Designing a minibinder against YchJ

The target is the UPF0225 protein YchJ.

Target sequence: MSQLCPCGSAVEYSLCCHPYVSGEKVAPDPEHLMRSRYCAFVMQDADYLIKTWHPSCGAAALRAELMAGFAHTEWLGLTVFEHCWQDADNIGFVSFVARFTEGGKTGAIIERSRFLKENGQWYYIDGTRPQFGRNDPCPCGSGKKFKKCCGQ

Starting minibinder sequence: MPRFSDLSPEERYEHARRLAAYLLLAFGGQLPDAIRELLATADAVAAGRPPSERAERFIDRVIERLGPDVDRLSPWRVREVYEEFAAEQ

The two are predicted to dock like this:
Amino acid sequence: MSQLCPCGSAVEYSLCCHPYVSGEKVAPDPEHLMRSRYCAFVMQDADYLIKTWHPSCGAAALRAELMAGFAHTEWLGLTVFEHCWQDADNIGFVSFVARFTEGGKTGAIIERSRFLKENGQWYYIDGTRPQFGRNDPCPCGSGKKFKKCCGQ
Amino acid sequence: MPRFSDLSPEERYEHARRLAAYLLLAFGGQLPDAIRELLATADAVAAGRPPSERAERFIDRVIERLGPDVDRLSPWRVREVYEEFAAEQ
């Protein structure tokens, strides 16, 4: 009766991201944090997102408004296609594609997210958009060209 | 189409805060000044003071592109409007 984790790991949610979203465990690296934050978007868990945003982002002041933001988006899947950190580092990166629909339109967020480790915990802080050529393979793994898939 | 100034004070306050949250959802910490300015605009509206000119222009663009109903806004549509707005400045 278990559901696979929305993050696309092919592991049951209860064994994958739920321990982080629930607060039982702290995400040990930027990839676990990114995947669990994606699940928090799917589950509309503003408290987990606020807790894992770097404090300088000011998310705690905006809880009600963040909750309102979840209502319009249906998430279709997450693909992590690049990551970089080492245990001794205090900065890490995860690149991903998150696909969604809103109002009957399909879209994608493509981001190279930056994470900071402070006081032994990883936080999401910001990101940039990776560049893809129109004819490159789509980073989502569909097998389509970027311009015909997530680059629309 | 109404402008930001045509909305009630309550509606203006709600728009400014919602847009700040939606830029945070869509951009994270990339836009600290834009988010701060939108929050200051909400405070100005609550105090009966005029909003900043830049914040008002952005909100007017959002209303023009997405309509005046704050409950129909979404983070990723607001992201698209912001990217167009910022590219024109």

All the structures and binding effects described here are predicted by computation, and none has been measured.

We begin with the binder swap Ser74Thr, which gives a predicted gain. Position 74 lies in the loop just before the binder's fourth helix, where serine rests against the target's His72 and hydrogen bonds to its Glu102. Threonine keeps both interactions and also packs against Glu102. The likely benefit is that its extra methyl group adds contact without giving up the hydroxyl. This mutant becomes the current lead, and we carry Thr74 forward.

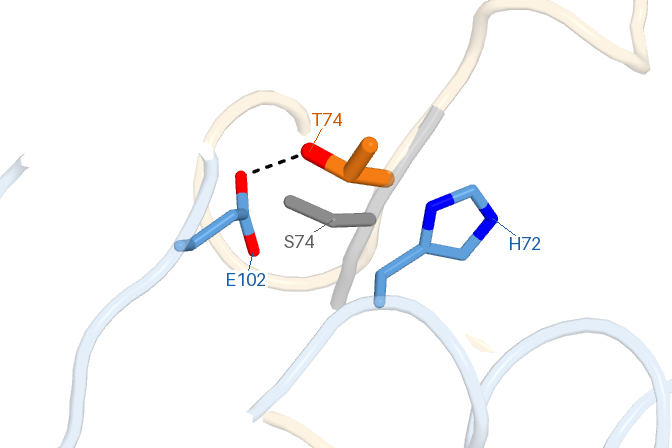
Ser74Thr beside the target's His72 and Glu102, with the old side chain in gray, the new one in orange and target residues in blue. In every panel, a dashed line is a polar contact in that particular model; the description keeps to bonds found in a majority of the models.

Next door, Pro75Asn is predicted to destabilize the complex. The proline opens the fourth helix and lies against the target's Gly69 and His72. Asparagine trades that packing for a hydrogen bond to the target's Thr73, and the binder's Tyr22 also stops packing against the target's Ala68. The new bond apparently cannot make up for the fit of the rigid ring, so we keep proline.

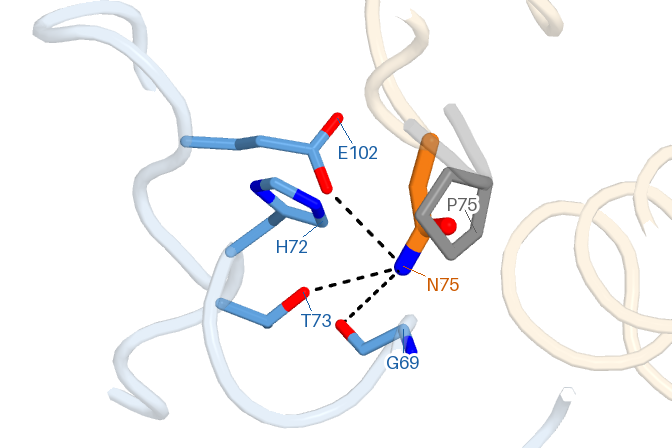
Pro75Asn with the target's Gly69, His72, Thr73 and Glu102.

In the binder's first helix, Ala21Gly is predicted to be harmless. The alanine methyl nestles among Leu62, Glu65 and Leu66 on a target helix. Glycine only grazes these residues, and the binder's Arg17 loses its contact with Leu62. Since the outcome hardly moves, the methyl itself seems to contribute little. With nothing gained, the current lead retains alanine.

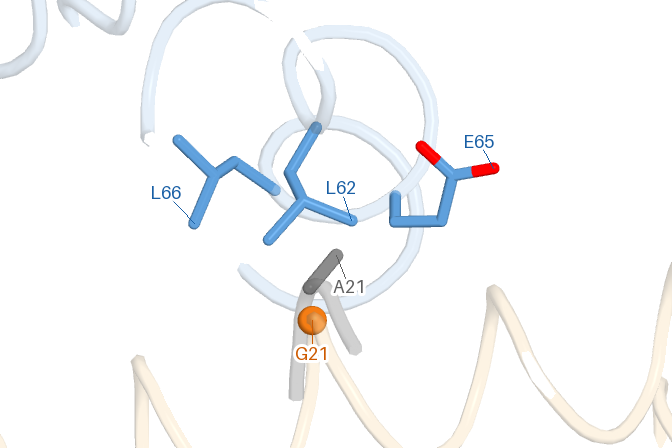
Ala21Gly facing the target's Leu62, Glu65 and Leu66.

One turn along that helix, Leu25Ile leaves the modelled interaction about as strong as before. Leucine sits in a hydrophobic patch formed by the target's Phe41, Leu66, Gly69 and Phe70. Isoleucine, which branches closer to the backbone, no longer reaches Phe41 but holds on to the rest. The patch appears to accept either shape of greasy side chain, and leucine stays.

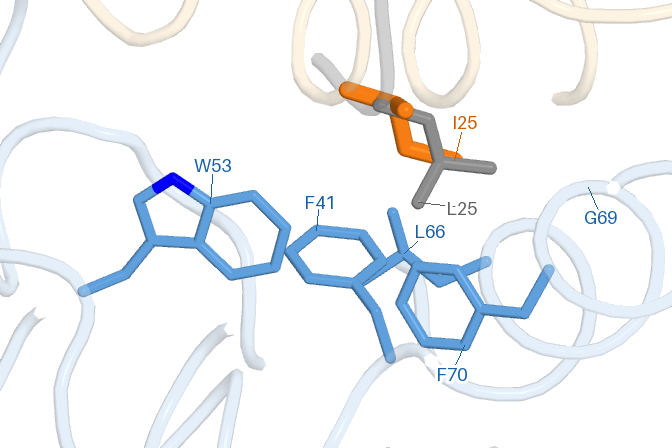
Leu25Ile among the target's Phe41, Trp53, Leu66, Gly69 and Phe70.

With Ala21Ser, we see a large predicted loss. Serine still lies against the target's Leu62 and Glu65, and it even hydrogen bonds to the backbone of Glu65, but alanine's packing against Leu66 is gone. Glycine gave up packing here at no evident cost, so lost contact alone is a poor explanation. More plausibly, a hydroxyl is costly to strip of water and bury beside leucines. We set this mutant aside.

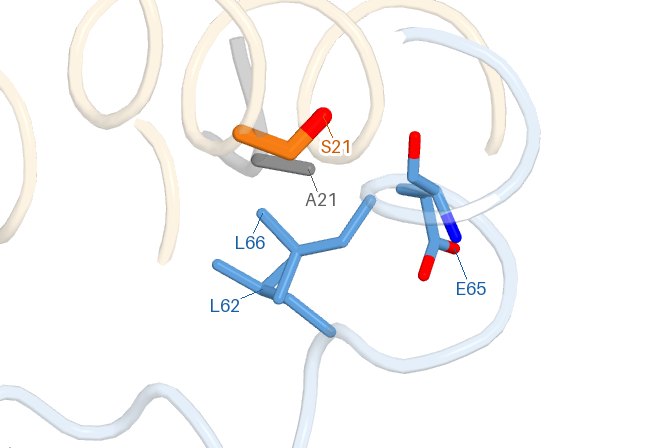
Ala21Ser with the target's Leu62, Glu65 and Leu66.

At the same position, Ala21Trp is predicted to destabilize the complex severely. Where alanine met the target's Leu62, Glu65 and Leu66, tryptophan meets Phe41, Leu66, Gly69 and Phe70, and the binder adopts a different pose. These are partners that the binder's Leu25 has in the current lead. Tryptophan suits them chemically, but it is probably too bulky for the original arrangement, and the swap is dropped.

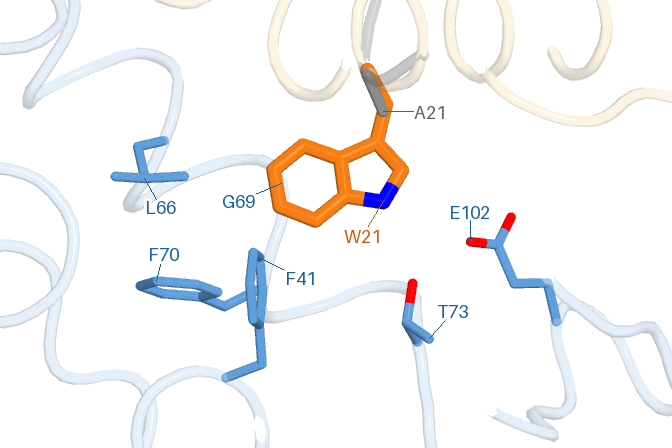
Ala21Trp, with the old binder laid onto the new pose, near the target's Phe41, Leu66, Gly69, Phe70, Thr73 and Glu102.

For Ala21Asn, the modelled interaction gets much weaker. The binder again docks differently. Asparagine leaves alanine's site on the target helix and hydrogen bonds to Glu102, on a target strand. We can infer that the amide is too large or too polar for the old site. A hydrogen bond formed in another pose need not be an improvement, and we stay with alanine.

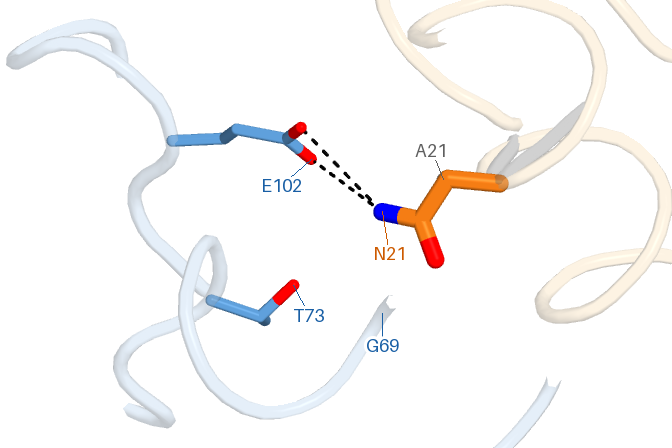
Ala21Asn, with the old binder laid onto the new pose, near the target's Gly69, Thr73 and Glu102.

Moving to the loop after the first helix, Gly29Ala is predicted to be harmful. Glycine brushes the target's Cys57, Tyr124, Ile125 and Asp126, while alanine retains only faint contact with Ile125 and Asp126. Such light contacts explain little. In the starting design, however, Gly29 makes a backbone-to-backbone hydrogen bond with Ile125, and the loop may need glycine's flexibility and small size to approach this strand. Glycine remains.

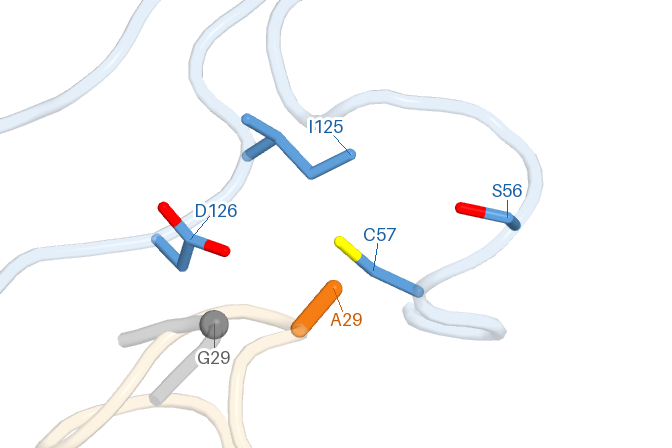
Gly29Ala near the target's Ser56, Cys57, Ile125 and Asp126.

Back in the fourth helix, Glu80Gln makes no appreciable predicted difference. The glutamate has only a glancing contact with the target's Lys105, and glutamine finds no lasting partner. Opposite charges can look like a useful pair, but this one is probably too loose to matter. The current lead is unchanged.

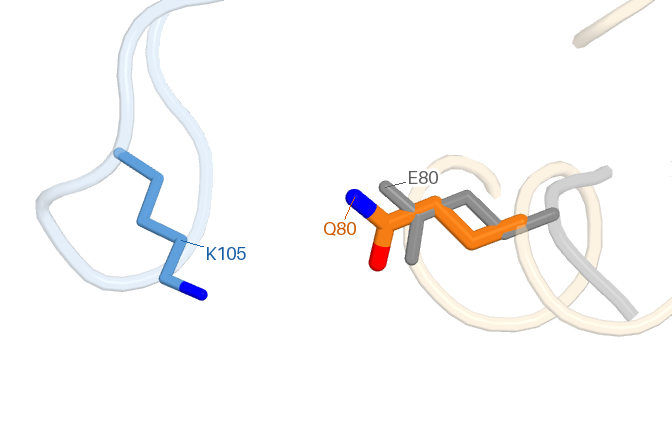
Glu80Gln and the target's Lys105.

The swap Leu24Phe is predicted to be harmless. From the first helix, leucine contacts the target's Trp53 and Ala59. Phenylalanine keeps Trp53 and exchanges Ala59 for the aromatic Phe41 and Tyr124. Elsewhere, the binder's Arg79 gains a hydrogen bond to the backbone of the target's Ala108. This hydrophobic site seems roomy enough for a ring, but the new contacts bring no net advantage, so we keep leucine.

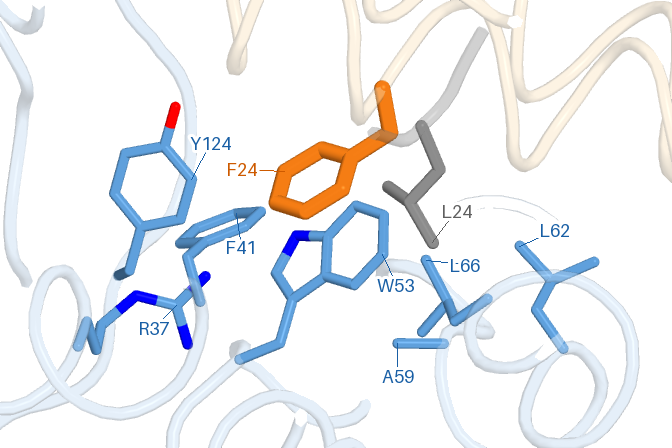
Leu24Phe with the target's Arg37, Phe41, Trp53, Ala59, Leu62, Leu66 and Tyr124.

Returning to position 75, Pro75Glu produces a large predicted loss. Like asparagine, glutamate gives up proline's packing against the target's Gly69 and His72 for a hydrogen bond to Thr73, and the binder's Tyr22 again loses its packing on the target's Ala68. Glutamate also brings a negative charge close to the target's Glu102. That repulsion may be why it fares worse than the neutral amide. Proline stays in place.

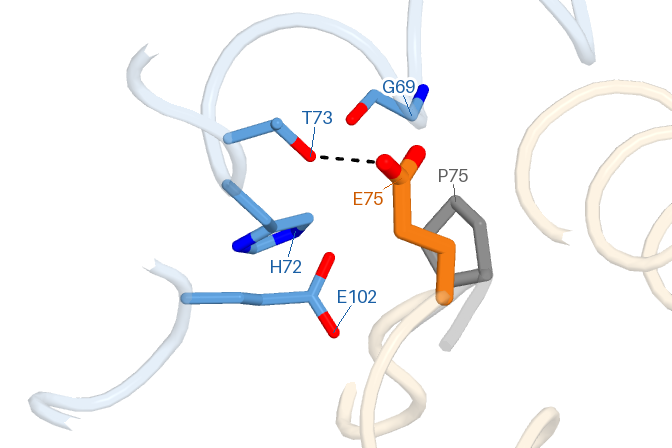
Pro75Glu with the target's Gly69, His72, Thr73 and Glu102.

With Pro51Val, the modelled interaction is essentially unchanged. This position lies in a binder loop, and neither proline nor valine makes a persistent contact with the target. The interface is presumably indifferent to the swap, and we do not carry it forward.

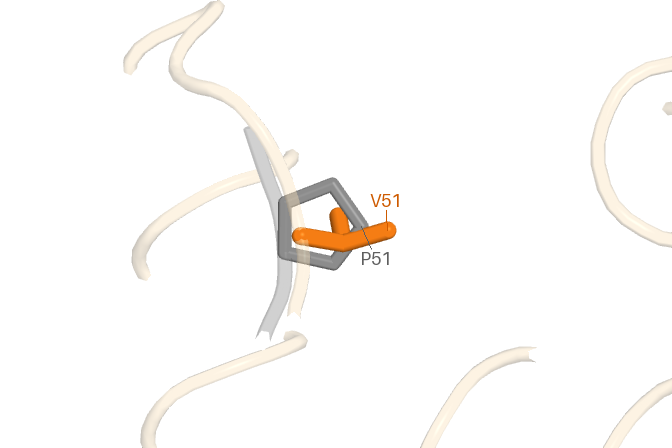
Pro51Val, with no target residue close enough to be drawn.

In the first helix, Ala21Gln is predicted to be very harmful. Alanine fits against the target's Leu62, Glu65 and Leu66, but with glutamine the binder cannot be placed reliably, so we have no new contacts to interpret. A long polar side chain agrees poorly with what the other swaps suggest, namely a tight site that tolerates only something small and nonpolar. We keep alanine.

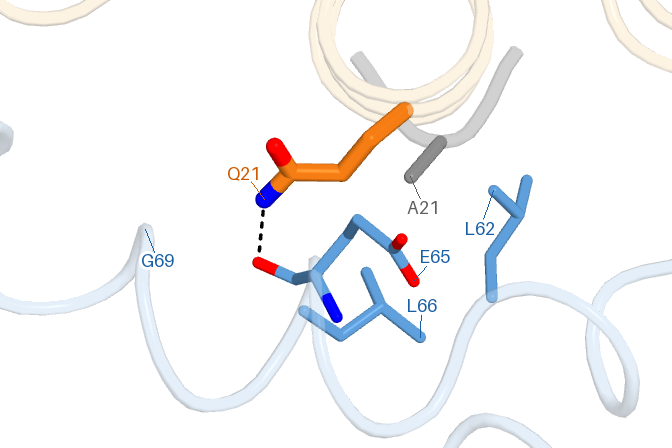
Ala21Gln near the target's Leu62, Glu65, Leu66 and Gly69.

The mutant Arg77Pro shows a predicted loss. Arginine and proline both make only marginal contact with the target's Glu102, so the contacts do not account for it. Proline lacks a backbone amide hydrogen and restricts the chain's shape, which could disturb this part of the fourth helix. The swap also removes a positive charge near a glutamate. Either might contribute, and arginine is retained.

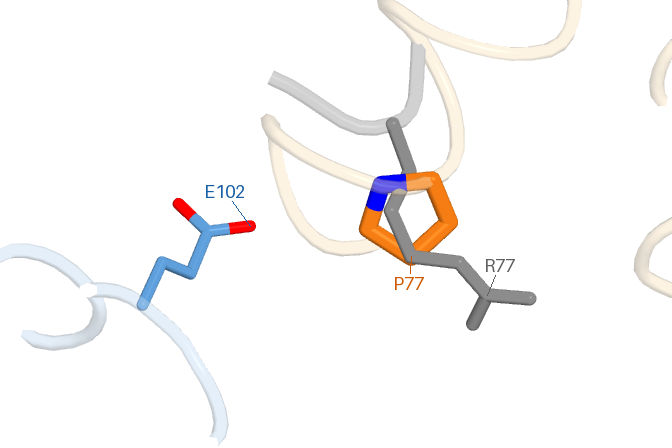
Arg77Pro and the target's Glu102.

In the binder's second helix, Pro32Ala is predicted to stabilize the complex. Proline has no consistent contact with the target, and alanine merely skims Asp126. The more telling changes occur elsewhere. The binder's Phe27 now packs against the target's Met34, Phe41 and Trp75. The binder's Arg79 is no longer close to the like-charged Arg129 of the target, although its Arg18 loses contact with the target's Ala68. Replacing proline probably frees the preceding loop to seat Phe27 on a hydrophobic surface. This mutant becomes the current lead, carrying both Thr74 and Ala32.

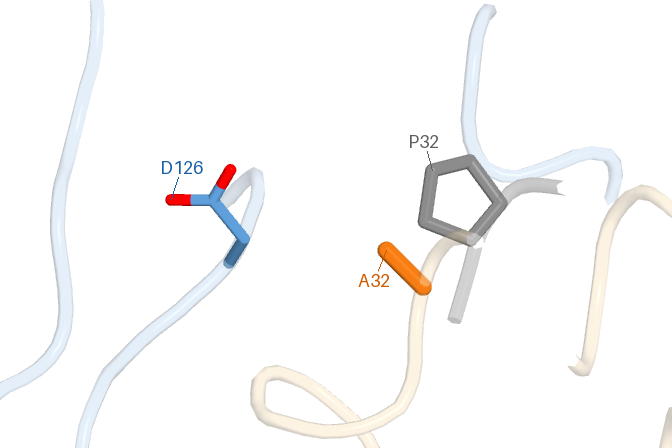
Pro32Ala and the target's Asp126.

On that background, Leu25Gln makes the modelled interaction far weaker. Glutamine still touches the target's Leu66 and Phe70 and hydrogen bonds to the backbone of Leu66, but it loses leucine's packing against Phe41 and Gly69. The binder's Phe27 also comes away from Met34, Phe41 and Trp75, while its Arg18 returns to Ala68 and its Arg79 to the neighbourhood of Arg129. Isoleucine lost Phe41 without a penalty in the earlier lead, so the likelier problem is a polar amide in a hydrophobic patch. Leucine stays.

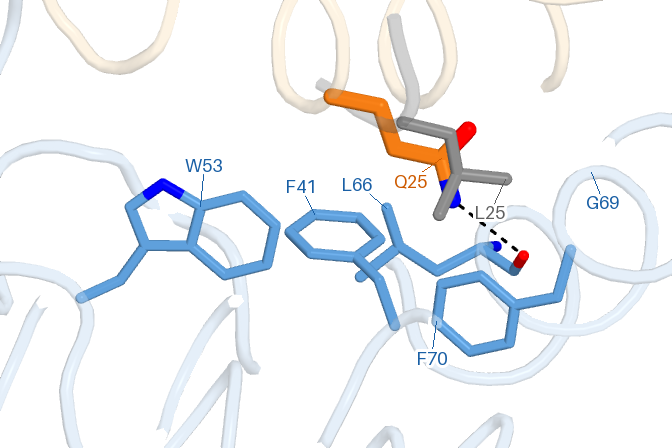
Leu25Gln among the target's Phe41, Trp53, Leu66, Gly69 and Phe70.

The best design overall is therefore the starting binder with Ser74Thr and Pro32Ala. It shows a large predicted gain over the start, and its interface is modelled with confidence.

Final sequence: MPRFSDLSPEERYEHARRLAAYLLLAFGGQLADAIRELLATADAVAAGRPPSERAERFIDRVIERLGPDVDRLTPWRVREVYEEFAAEQ

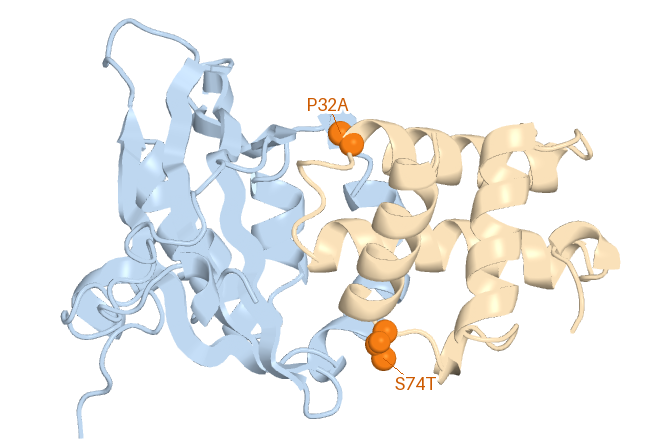
The whole final complex, with the target in pale blue, the binder in pale orange and the side chains that differ from the start as orange spheres.

So what does YchJ want from a binder? The predictions favor a helix that presents nonpolar side chains to the target's Phe41, Trp53, Leu62, Leu66 and Phe70. Binder position 21 should be tiny, either alanine or glycine. Position 24 accepts leucine or phenylalanine, and position 25 leucine or isoleucine. Alongside them in the final model, the binder's Arg17 forms a salt bridge with the target's Glu65, and its Tyr22 lies against Ala68 and Gly69, though neither was swapped.

Beyond that helix, the predictions favor glycine at 29, whose backbone hydrogen bonds to the target's Tyr124 and Gly127 in the final model, and alanine over proline at 32, apparently to help Phe27 reach the target's hydrophobic surface. Around the target's His72 and Glu102, they favor threonine at 74, proline at 75 and arginine over proline at 77. The binder's Trp76, also never swapped, packs here against the target's Trp75, Phe100 and Ile109. Positions 51 and 80 seem to matter little.

The choices to avoid, according to these predictions, are bulk or polarity at 21, a polar amide at 25, a side chain at 29 and a polar replacement at 75, especially a negative one near Glu102. At positions 21, 25 and 75, the models consistently prefer a well-fitted nonpolar residue to one that offers a new hydrogen bond.